Antibody side chains against an ABM domain-containing protein

A tryptophan on a helix was the landmark of this site on the target, an ABM domain-containing protein. Its helical neighbors mixed hydrophobic side chains with arginine, while a nearby loop with two glycines led into a charged, polar strand.

The target sequence: MLLIIGTIRLPPDRLDEARPVMERMVRASRAEDGCLEYSYAQDVLDPGLIRITEVWRARPALDAHFRSPHLADWRASWPGLGIGERNLVLYEAGEAMPT

The starting antibody Fv: VH: QVQLVQSGAEVKKPGSSVKVSCKASGYTFTFYNIHWVRQAPGQGLEWMGIIELLTGFKYYNQRFKGRVTITADESTSTAYMELSSLRSEDTAVYYCARGENNSNYADYWGQGTLVTVSS VL: DIVMTQTPLSLSVTPGQPASISCRSSQSFVYSNGNTRLHWYLQKPGQSPQLLIYKASNRASGVPDRFSGSGSGTDFTLKISRVEAEDVGVYYCMQAPASLATFGQGTKLEIK

Predicted structure:
């Protein structure tokens, strides 16, 4: 499994404007073959911080995601939404274990 | 030792294209980005665009969007910048630079490639 | 478009004296503490640019501690506490929000 964990930051007063754009990105990503998890969440203590969690079955699925039109559209919206900071990390993970 | 080695100087006619190469060594090529930056004689630095090697995404300065193509070959750890429809104003030194993955500061630079566009 | 404006464009300094270079952005971005995407470069005569300061205030490896960076929002400053002959060159700020980057026009530093 491949995990992407990280954050993006936008001005808090731009969140309502960004929400429908983020919604389209999340819905389209969740529909991809090999997407096991795709979530954007607002940090409860930091209103401009969006936490990102992605889980992909394998590298070919993640590579297809990187080539997707909806990711390209999302990346292109960042300057207009004031998104200037991101911190994202890719992890290679073993099999998921229920707790 | 991180190193970026660029292709040699070129002389081109107006209306032609140029493709500059940037061979990277001393680090994992896909963990960093590659900037392309130019400097006309006696002028400042002008950012042209970037390729993210992990994702394959490219982003261009809008001044160049129709004329610049940035590509890379992971198997040779080499990035390329192609500038089409050359004009005399495109005479410059062209640099590649390694960008840190999240903050994009350019920590290592190539030696530069002089491109001269003359009739 | 983001415009980065540097002042002064040219600076002549007696060795041992301080120098200060300002960089102003036409647009503000929201950055978390310590993650400001504003960077400084020095281009010495006849050389490629080299990283001097990253993320507003962090010295790159091998950069002497007489160089310091500060600022936030739209206003950023590079300071040299005591200028030496090897500091001659052109200083550039660059803001790199998301996948974009823009250089200032440069500040030429010369020794009197």
């Amino acid at each position: 499994m491949l995990l992407i964990i990280g954050t993006i930051r936008l001005p808090p007063d731009r969140l309502d404007e960004a929400r429908p754009v983020m919604e389209r990105m999340v819905r389209a990503s969740r529909a991809e073959d090999g997407c096991l998890e795709y979530s954007y969440a607002q940090d409860v203590l930091d209103p401009g911080l969006i936490r990102i969690t992605e889980v992909w079955r394998a590298r070919p699925a993640l590579d297809a995601h990187f080539r997707s039109p909806h990711l390209a559209d999302w990346r292109a919206s960042w300057p207009g939404l004031g998104i200037g900071e991101r911190n994202l990390v890719l992890y290679e993970a073993g099999e998921a274990m229920p707790t | 030792q991180v190193q970026l080695v660029q292709s040699g100087a070129e002389v081109k006619k107006p209306g032609s294209s140029v493709k500059v190469s940037c061979k990277a060594s001393g680090y994992t090529f896909t963990f960093y980005n590659i900037h392309w930056v130019r400097q006309a004689p006696g002028q400042g630095l002008e950012w042209m665009g970037i390729i993210e090697l992990l994702t394959g995404f490219k982003y261009y300065n809008q001044r160049f969007k129709g004329r610049v193509t940035i590509t890379a070959d992971e198997s040779t750890s080499t990035a390329y910048m192609e500038l089409s429809s050359l004009r005399s104003e495109d005479t410059a030194v062209y640099y590649c630079a390694r960008g840190e993955n999240n903050s994009n500061y350019a920590d290592y630079w190539g030696q530069g490639t002089l491109v001269t566009v003359s009739s | 478009d983001i415009v980065m404006t540097q002042t002064p464009l040219s600076l002549s300094v007696t060795p041992g004296q301080p120098a200060s270079i300002s960089c102003r952005s036409s647009q503000s971005f929201v950055y978390s503490n310590g993650n400001t995407r504003l960077h400084w470069y020095l281009q010495k005569p006849g050389q490629s640019p080299q990283l001097l300061i990253y993320k507003a205030s962090n010295r790159a490896s091998g950069v002497p501690d007489r160089f310091s960076g500060s600022g936030s929002g739209t206003d950023f400053t590079l300071k040299i506490s005591r200028v030496e002959a090897e500091d001659v060159g052109v200083y550039y700020c660059m803001q790199a929000p998301a996948s974009l980057a823009t250089f200032g026009q440069g500040t030429k530093l010369e020794i009197k």

Every structure and outcome here was predicted by a model, and none was tested experimentally. Each step changed the template, meaning the best design so far, and was compared with it. Antibody residues are marked VH or VL and numbered sequentially along each chain.

Step 1. VH Leu54→Asn, Phe57→Met and Tyr59→Trp in CDR-H2, together with VL Arg37→Glu in CDR-L1, ranked far lower. In the template, VH Phe57 lay against the target's helical surface, VH Leu54 grazed it, and VH Tyr59 had no steady partner. VL Arg37 hydrogen-bonded to the backbone of target Gly84 and Arg86, a donor role glutamate cannot fill. The variant could not be placed reliably, and no single change could be blamed.

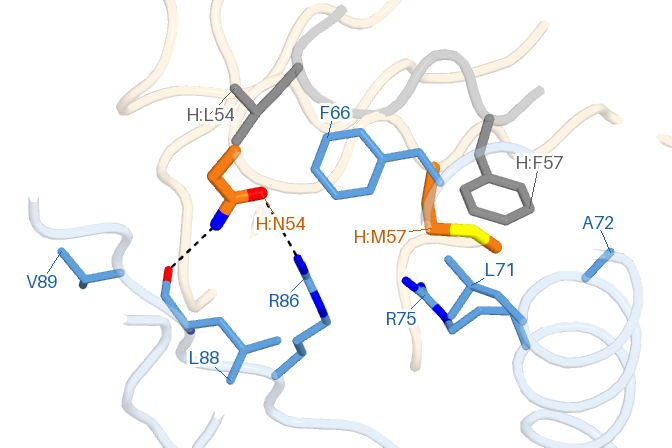
VH Phe57→Met and Leu54→Asn near target Phe66, Leu71, Ala72 and Arg75, with old side chains gray, new ones orange and target residues blue. The close-ups each come from a single predicted structure, whose polar contacts are dashed; the text goes by what most predictions agree on, which may be fewer bonds.

Step 2. VH Phe57→Met alone had a strongly negative predicted effect. The ring had rested on target Phe66, Leu71, Ala72 and Arg75, and with methionine no dependable binding arrangement emerged. A flexible hydrophobic chain was probably a poor substitute for a broad, flat ring.

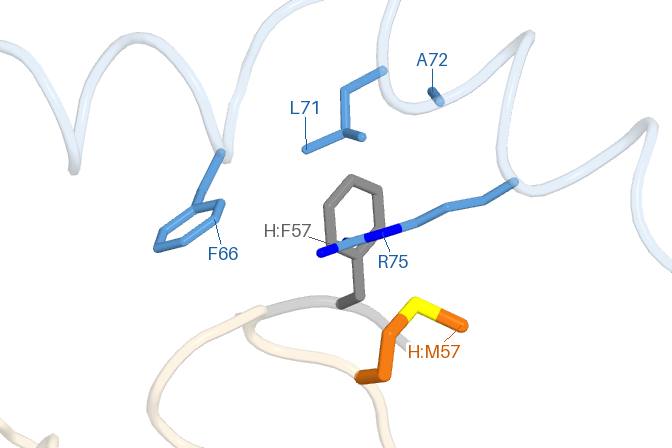
VH Phe57→Met beside target Phe66, Leu71, Ala72 and Arg75.

Step 3. Combining VH Tyr32→Phe (CDR-H1), VH Thr55→Ser (CDR-H2), VL Val30→Leu (CDR-L1) and VL Pro97→Asp (CDR-L3) gave a design that ranked lower. VH Tyr32 had lacked steady contacts, but VH Thr55 had touched target Phe66, VL Val30 had met target Arg9 and Pro11, and VL Pro97 had brushed target Gly84. The new complex was too uncertain to reveal which change mattered.

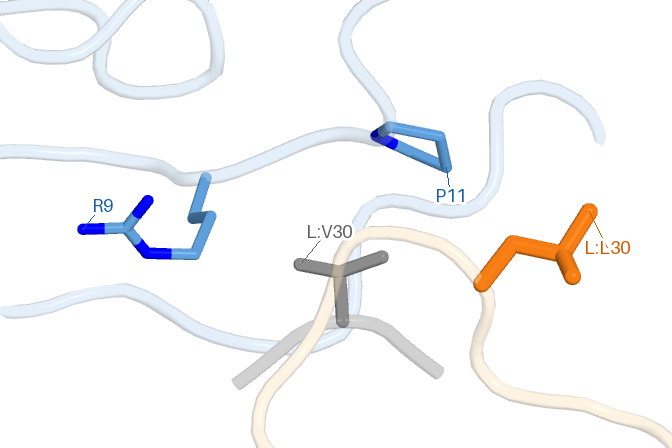
VL Val30→Leu, overlaid on the template's pose, with target Arg9 and Pro11.

Step 4. VH Asn102→Tyr, in CDR-H3, ranked much lower. Asparagine had sat against target Asn87 and hydrogen-bonded to the backbone of target Leu88. The tyrosine variant had no trustworthy placement, perhaps because a large ring could not reproduce a short amide's fit against the strand.

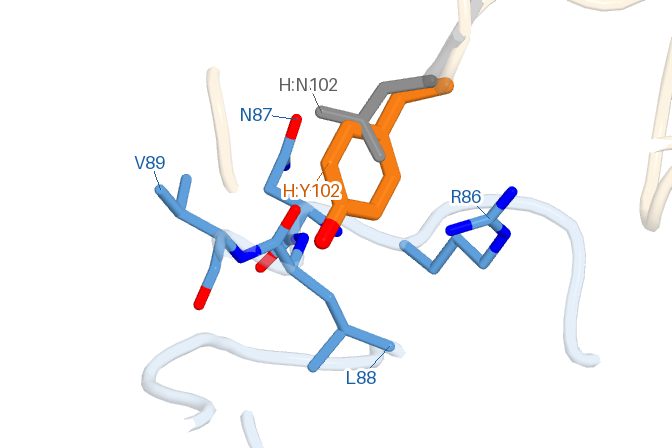
VH Asn102→Tyr, overlaid on the template's pose, with target Arg86, Asn87 and Leu88.

Step 5. For VL Ala98→Val, in CDR-L3, the predicted effect was positive, and the variant became the template. Alanine had touched target Trp78 and shared a backbone-to-backbone hydrogen bond with target Gly84. Valine kept both and also pressed against target Gly84, Glu85 and Arg86, suggesting that its branched side chain filled spare room between helix and strand. Among other shifts, VH Leu54 settled onto target Phe66, while VH Glu52 lost its salt bridge to target Arg86.

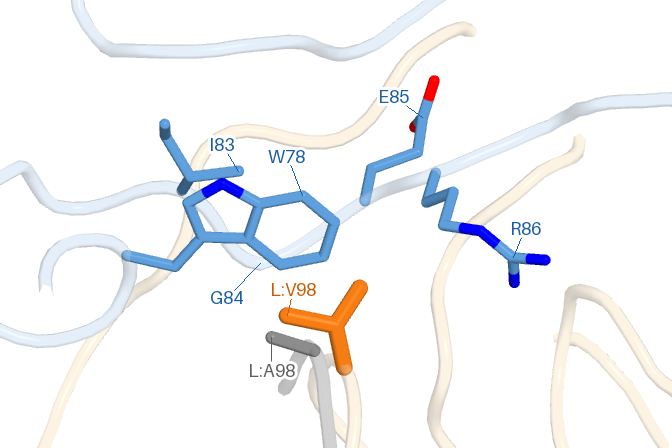
VL Ala98→Val among target Trp78, Gly84, Glu85 and Arg86.

Step 6. VH Phe57→Met, repeated on the new template, again ranked far lower. Phenylalanine had covered target Leu71, Ala72 and Arg75, whereas methionine left the docking unresolved. The gain in VL apparently did not make this ring dispensable.

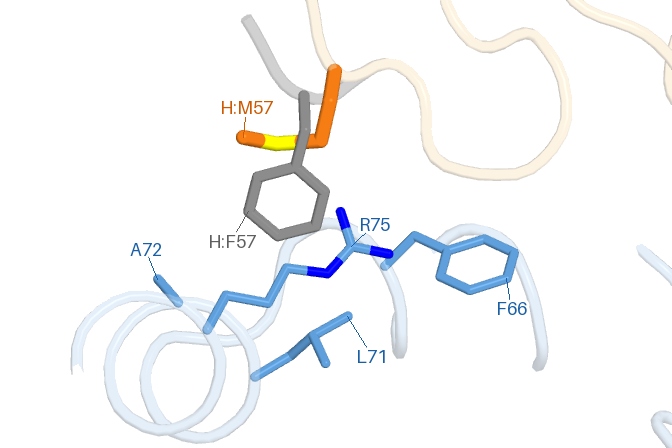
VH Phe57→Met with target Leu71, Ala72 and Arg75.

Step 7. VH Thr55→Trp came with VL Phe29→Gln, Val30→Tyr and Tyr31→Trp in CDR-L1, and the predicted effect was sharply negative. VH Thr55 had contacted target Phe66, while the VL residues lay along target Arg9, Pro11 and Gly84. Three larger side chains may have crowded the interface, but no reliable structure was available to confirm it.

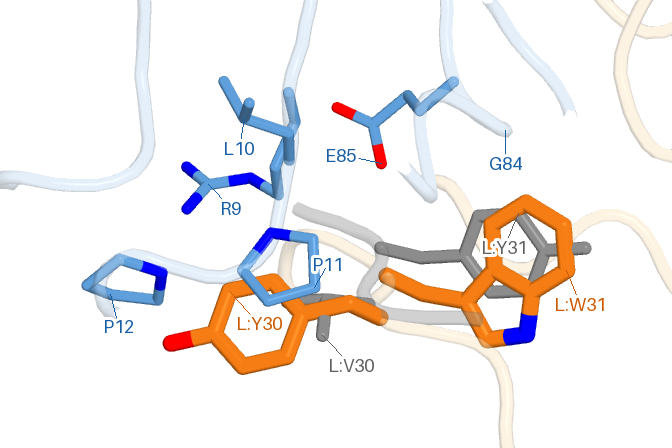
VL Val30→Tyr and Tyr31→Trp near target Arg9, Pro11, Gly84 and Glu85.

Step 8. With VL Pro97→Glu, the design ranked far lower. Proline had only grazed target Gly84, and glutamate's position was uncertain, so contacts explained little. Proline's rigid backbone may have shaped CDR-L3 for the neighboring VL Val98.

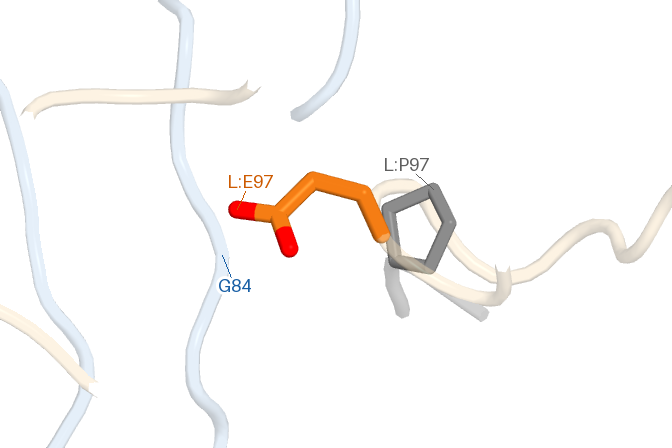
VL Pro97→Glu beside target Gly84.

Step 9. VL Arg37→Lys ranked higher and was carried forward. Arginine had leaned on target Glu85 while hydrogen-bonding to the backbone of target Gly84 and Arg86. Lysine kept the positive charge and the contact with target Glu85, but traded those bonds for one to target Asn87. Its slimmer tip may have fitted more easily along the strand.

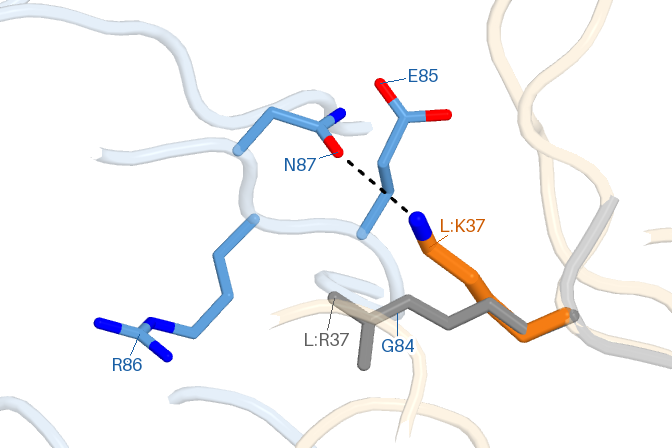
VL Arg37→Lys with target Gly84, Glu85, Arg86 and Asn87.

Step 10. The predicted effect of VL Ser99→Tyr, in CDR-L3, was negative. Serine had scarcely reached target Arg75, whereas tyrosine hydrogen-bonded to target Arg75 and Arg86 and lay against target Trp78. Further contacts formed elsewhere, but VH Phe57 lost touch with target Leu71, and VH Tyr59 lost a hydrogen bond to target Arg75. The new ring may have disturbed interactions worth more than those it added.

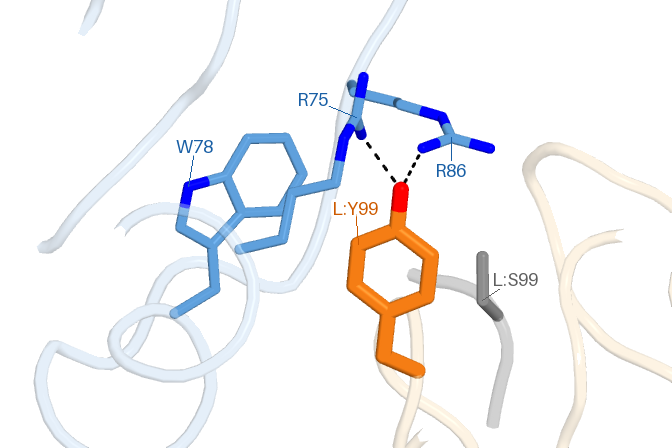
VL Ser99→Tyr among target Arg75, Trp78 and Arg86.

Step 11. VH Asn102→Phe ranked far lower. Asparagine had nestled against target Arg86 and Asn87 while bonding to the backbone of target Leu88. Phenylalanine's side chain cannot make that bond, which may be why this variant found no convincing position.

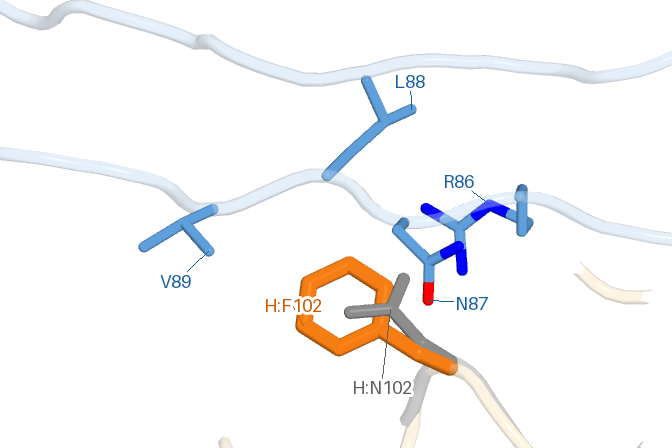
VH Asn102→Phe, overlaid on the template's pose, with target Arg86, Asn87 and Leu88.

Step 12. Four CDR-L1 changes, VL Phe29→Ser, Val30→Leu, Asn35→Lys and Lys37→Leu, together ranked higher and entered the template. VL Ser29 gave up the ring's contact with target Gly84, and VL Lys35 lacked even asparagine's faint contacts. VL Leu30 met target Gly82 instead of Arg9 and Pro11, while VL Leu37 stayed against target Glu85 without lysine's bond to target Asn87. VH Asn102 now bonded to that asparagine, and VL Thr36 replaced VL Ser32 in bonding to target Glu85. The loop seemed to have resettled, with the credit belonging to the set.

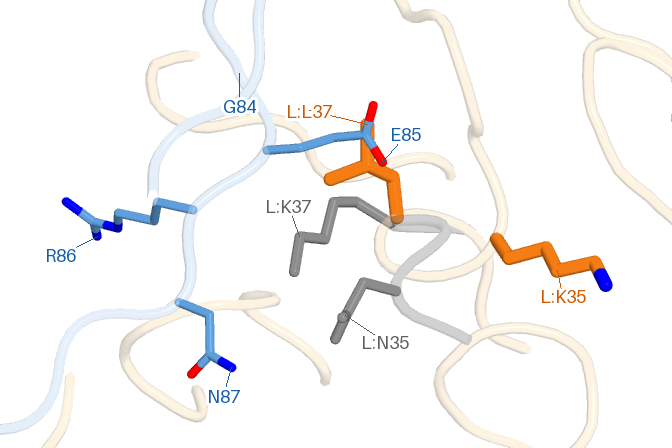
VL Lys37→Leu and Asn35→Lys near target Gly84, Glu85, Arg86 and Asn87.

Step 13. VH Asn101→Tyr, in CDR-H3, was roughly neutral and was not kept. Both residues hydrogen-bonded to target Arg86 through their own backbone, which probably explained the tolerance. Tyrosine's extra packing against that arginine brought no clear benefit.

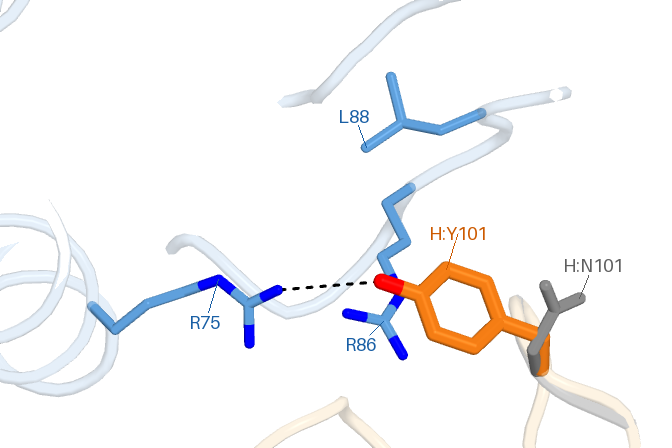
VH Asn101→Tyr with target Arg75, Arg86 and Leu88.

Step 14. VH Phe57→Trp, joined by VL Tyr31→Phe, Gly34→Val and Leu37→Phe in CDR-L1, had a strongly negative predicted effect. VH Phe57 had occupied its helical patch, VL Tyr31 had touched target Gly84, and VL Leu37 and, faintly, VL Gly34 had met target Glu85. Added bulk was a plausible cause, but the complex was poorly defined and the changes could not be separated.

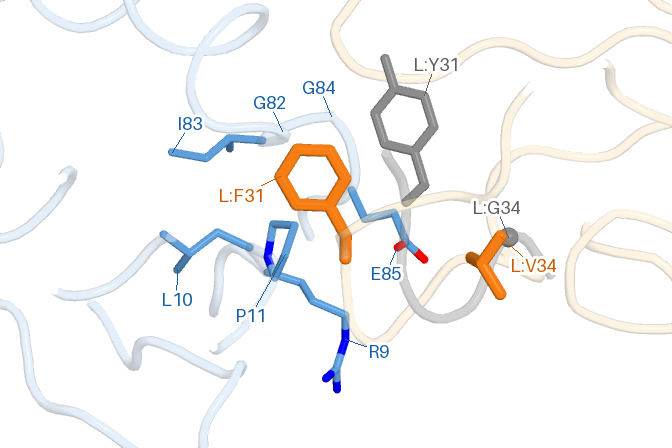
VL Tyr31→Phe and Gly34→Val, overlaid on the template's pose, with target Arg9, Gly84 and Glu85.

Step 15. After VH Asn102→Asp, the design ranked much lower. Asparagine had hydrogen-bonded to target Asn87 and the backbone of target Leu88, while aspartate yielded no credible docking. Aspartate has nearly the same shape but is charged and lacks the amide's hydrogen-bond donor, so size alone seemed insufficient.

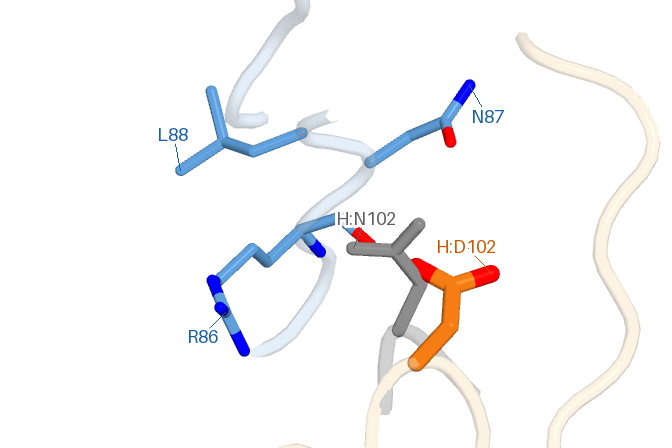
VH Asn102→Asp beside target Arg86, Asn87 and Leu88.

Step 16. VL Leu37→Tyr ranked far lower. Tyrosine kept leucine's contact with target Glu85, reached target Gly84 and bonded to the backbone of target Arg86. However, VL Thr36 lost its bond to target Glu85, and target Gly84 lost both its contact with VL Pro97 and its backbone bond with VL Val98. The ring may have nudged CDR-L3 away from the target loop.

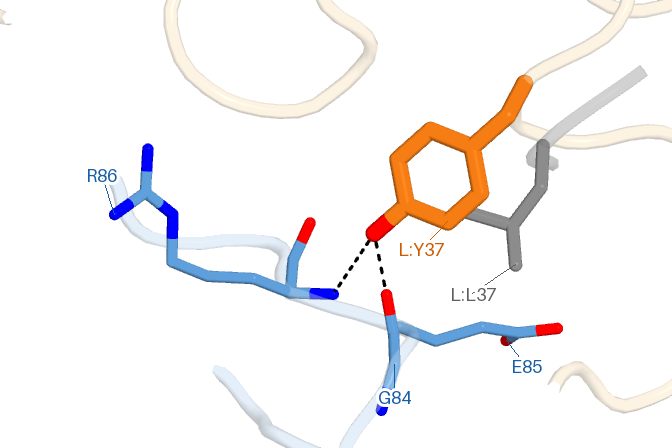
VL Leu37→Tyr with target Gly84, Glu85 and Arg86.

The best design was the template from step 12, which ranked far higher than the start and had a confidently predicted interface. It carried VL Phe29→Ser, Val30→Leu, Asn35→Lys, Arg37→Leu and Ala98→Val, with VH unchanged.

Its sequence: VH: QVQLVQSGAEVKKPGSSVKVSCKASGYTFTFYNIHWVRQAPGQGLEWMGIIELLTGFKYYNQRFKGRVTITADESTSTAYMELSSLRSEDTAVYYCARGENNSNYADYWGQGTLVTVSS VL: DIVMTQTPLSLSVTPGQPASISCRSSQSSLYSNGKTLLHWYLQKPGQSPQLLIYKASNRASGVPDRFSGSGSGTDFTLKISRVEAEDVGVYYCMQAPVSLATFGQGTKLEIK

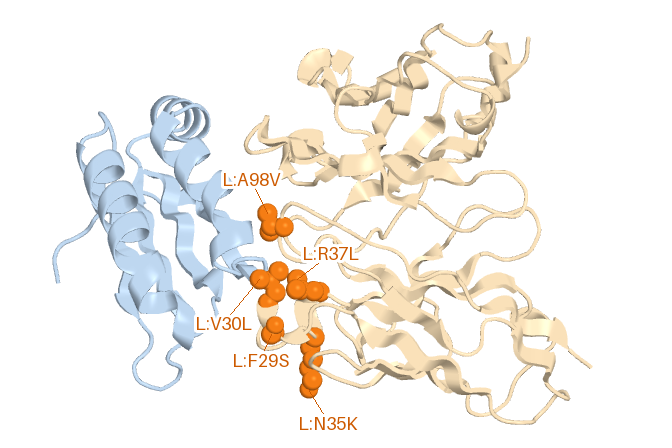
The whole final complex, with the target pale blue, the antibody pale orange and side chains that differ from the start as orange spheres.

On VH, the predictions favored the flat ring of Phe57 against target Leu71, Ala72 and Arg75, and the small, neutral amide of VH Asn102 against target Asn87 and Leu88. Around these, VH Glu52 paired with target Arg75 and Arg86, and VH Leu54 and Thr55 covered target Phe66. On VL, they favored a compact, branched Val98 beside target Trp78, backbone-bonded to target Gly84 and preceded by proline. At VL position 37, lysine was preferred to arginine, and leucine did well within a group of changes.

The predictions disfavored methionine at VH 57, aromatic rings or aspartate at VH 102, glutamate at VL 97, and tyrosine at VL 37 or VL 99. Overall, they favored modest gains in packing that preserved the existing fit to the target's helix and glycine loop over large rings that added contacts while displacing others.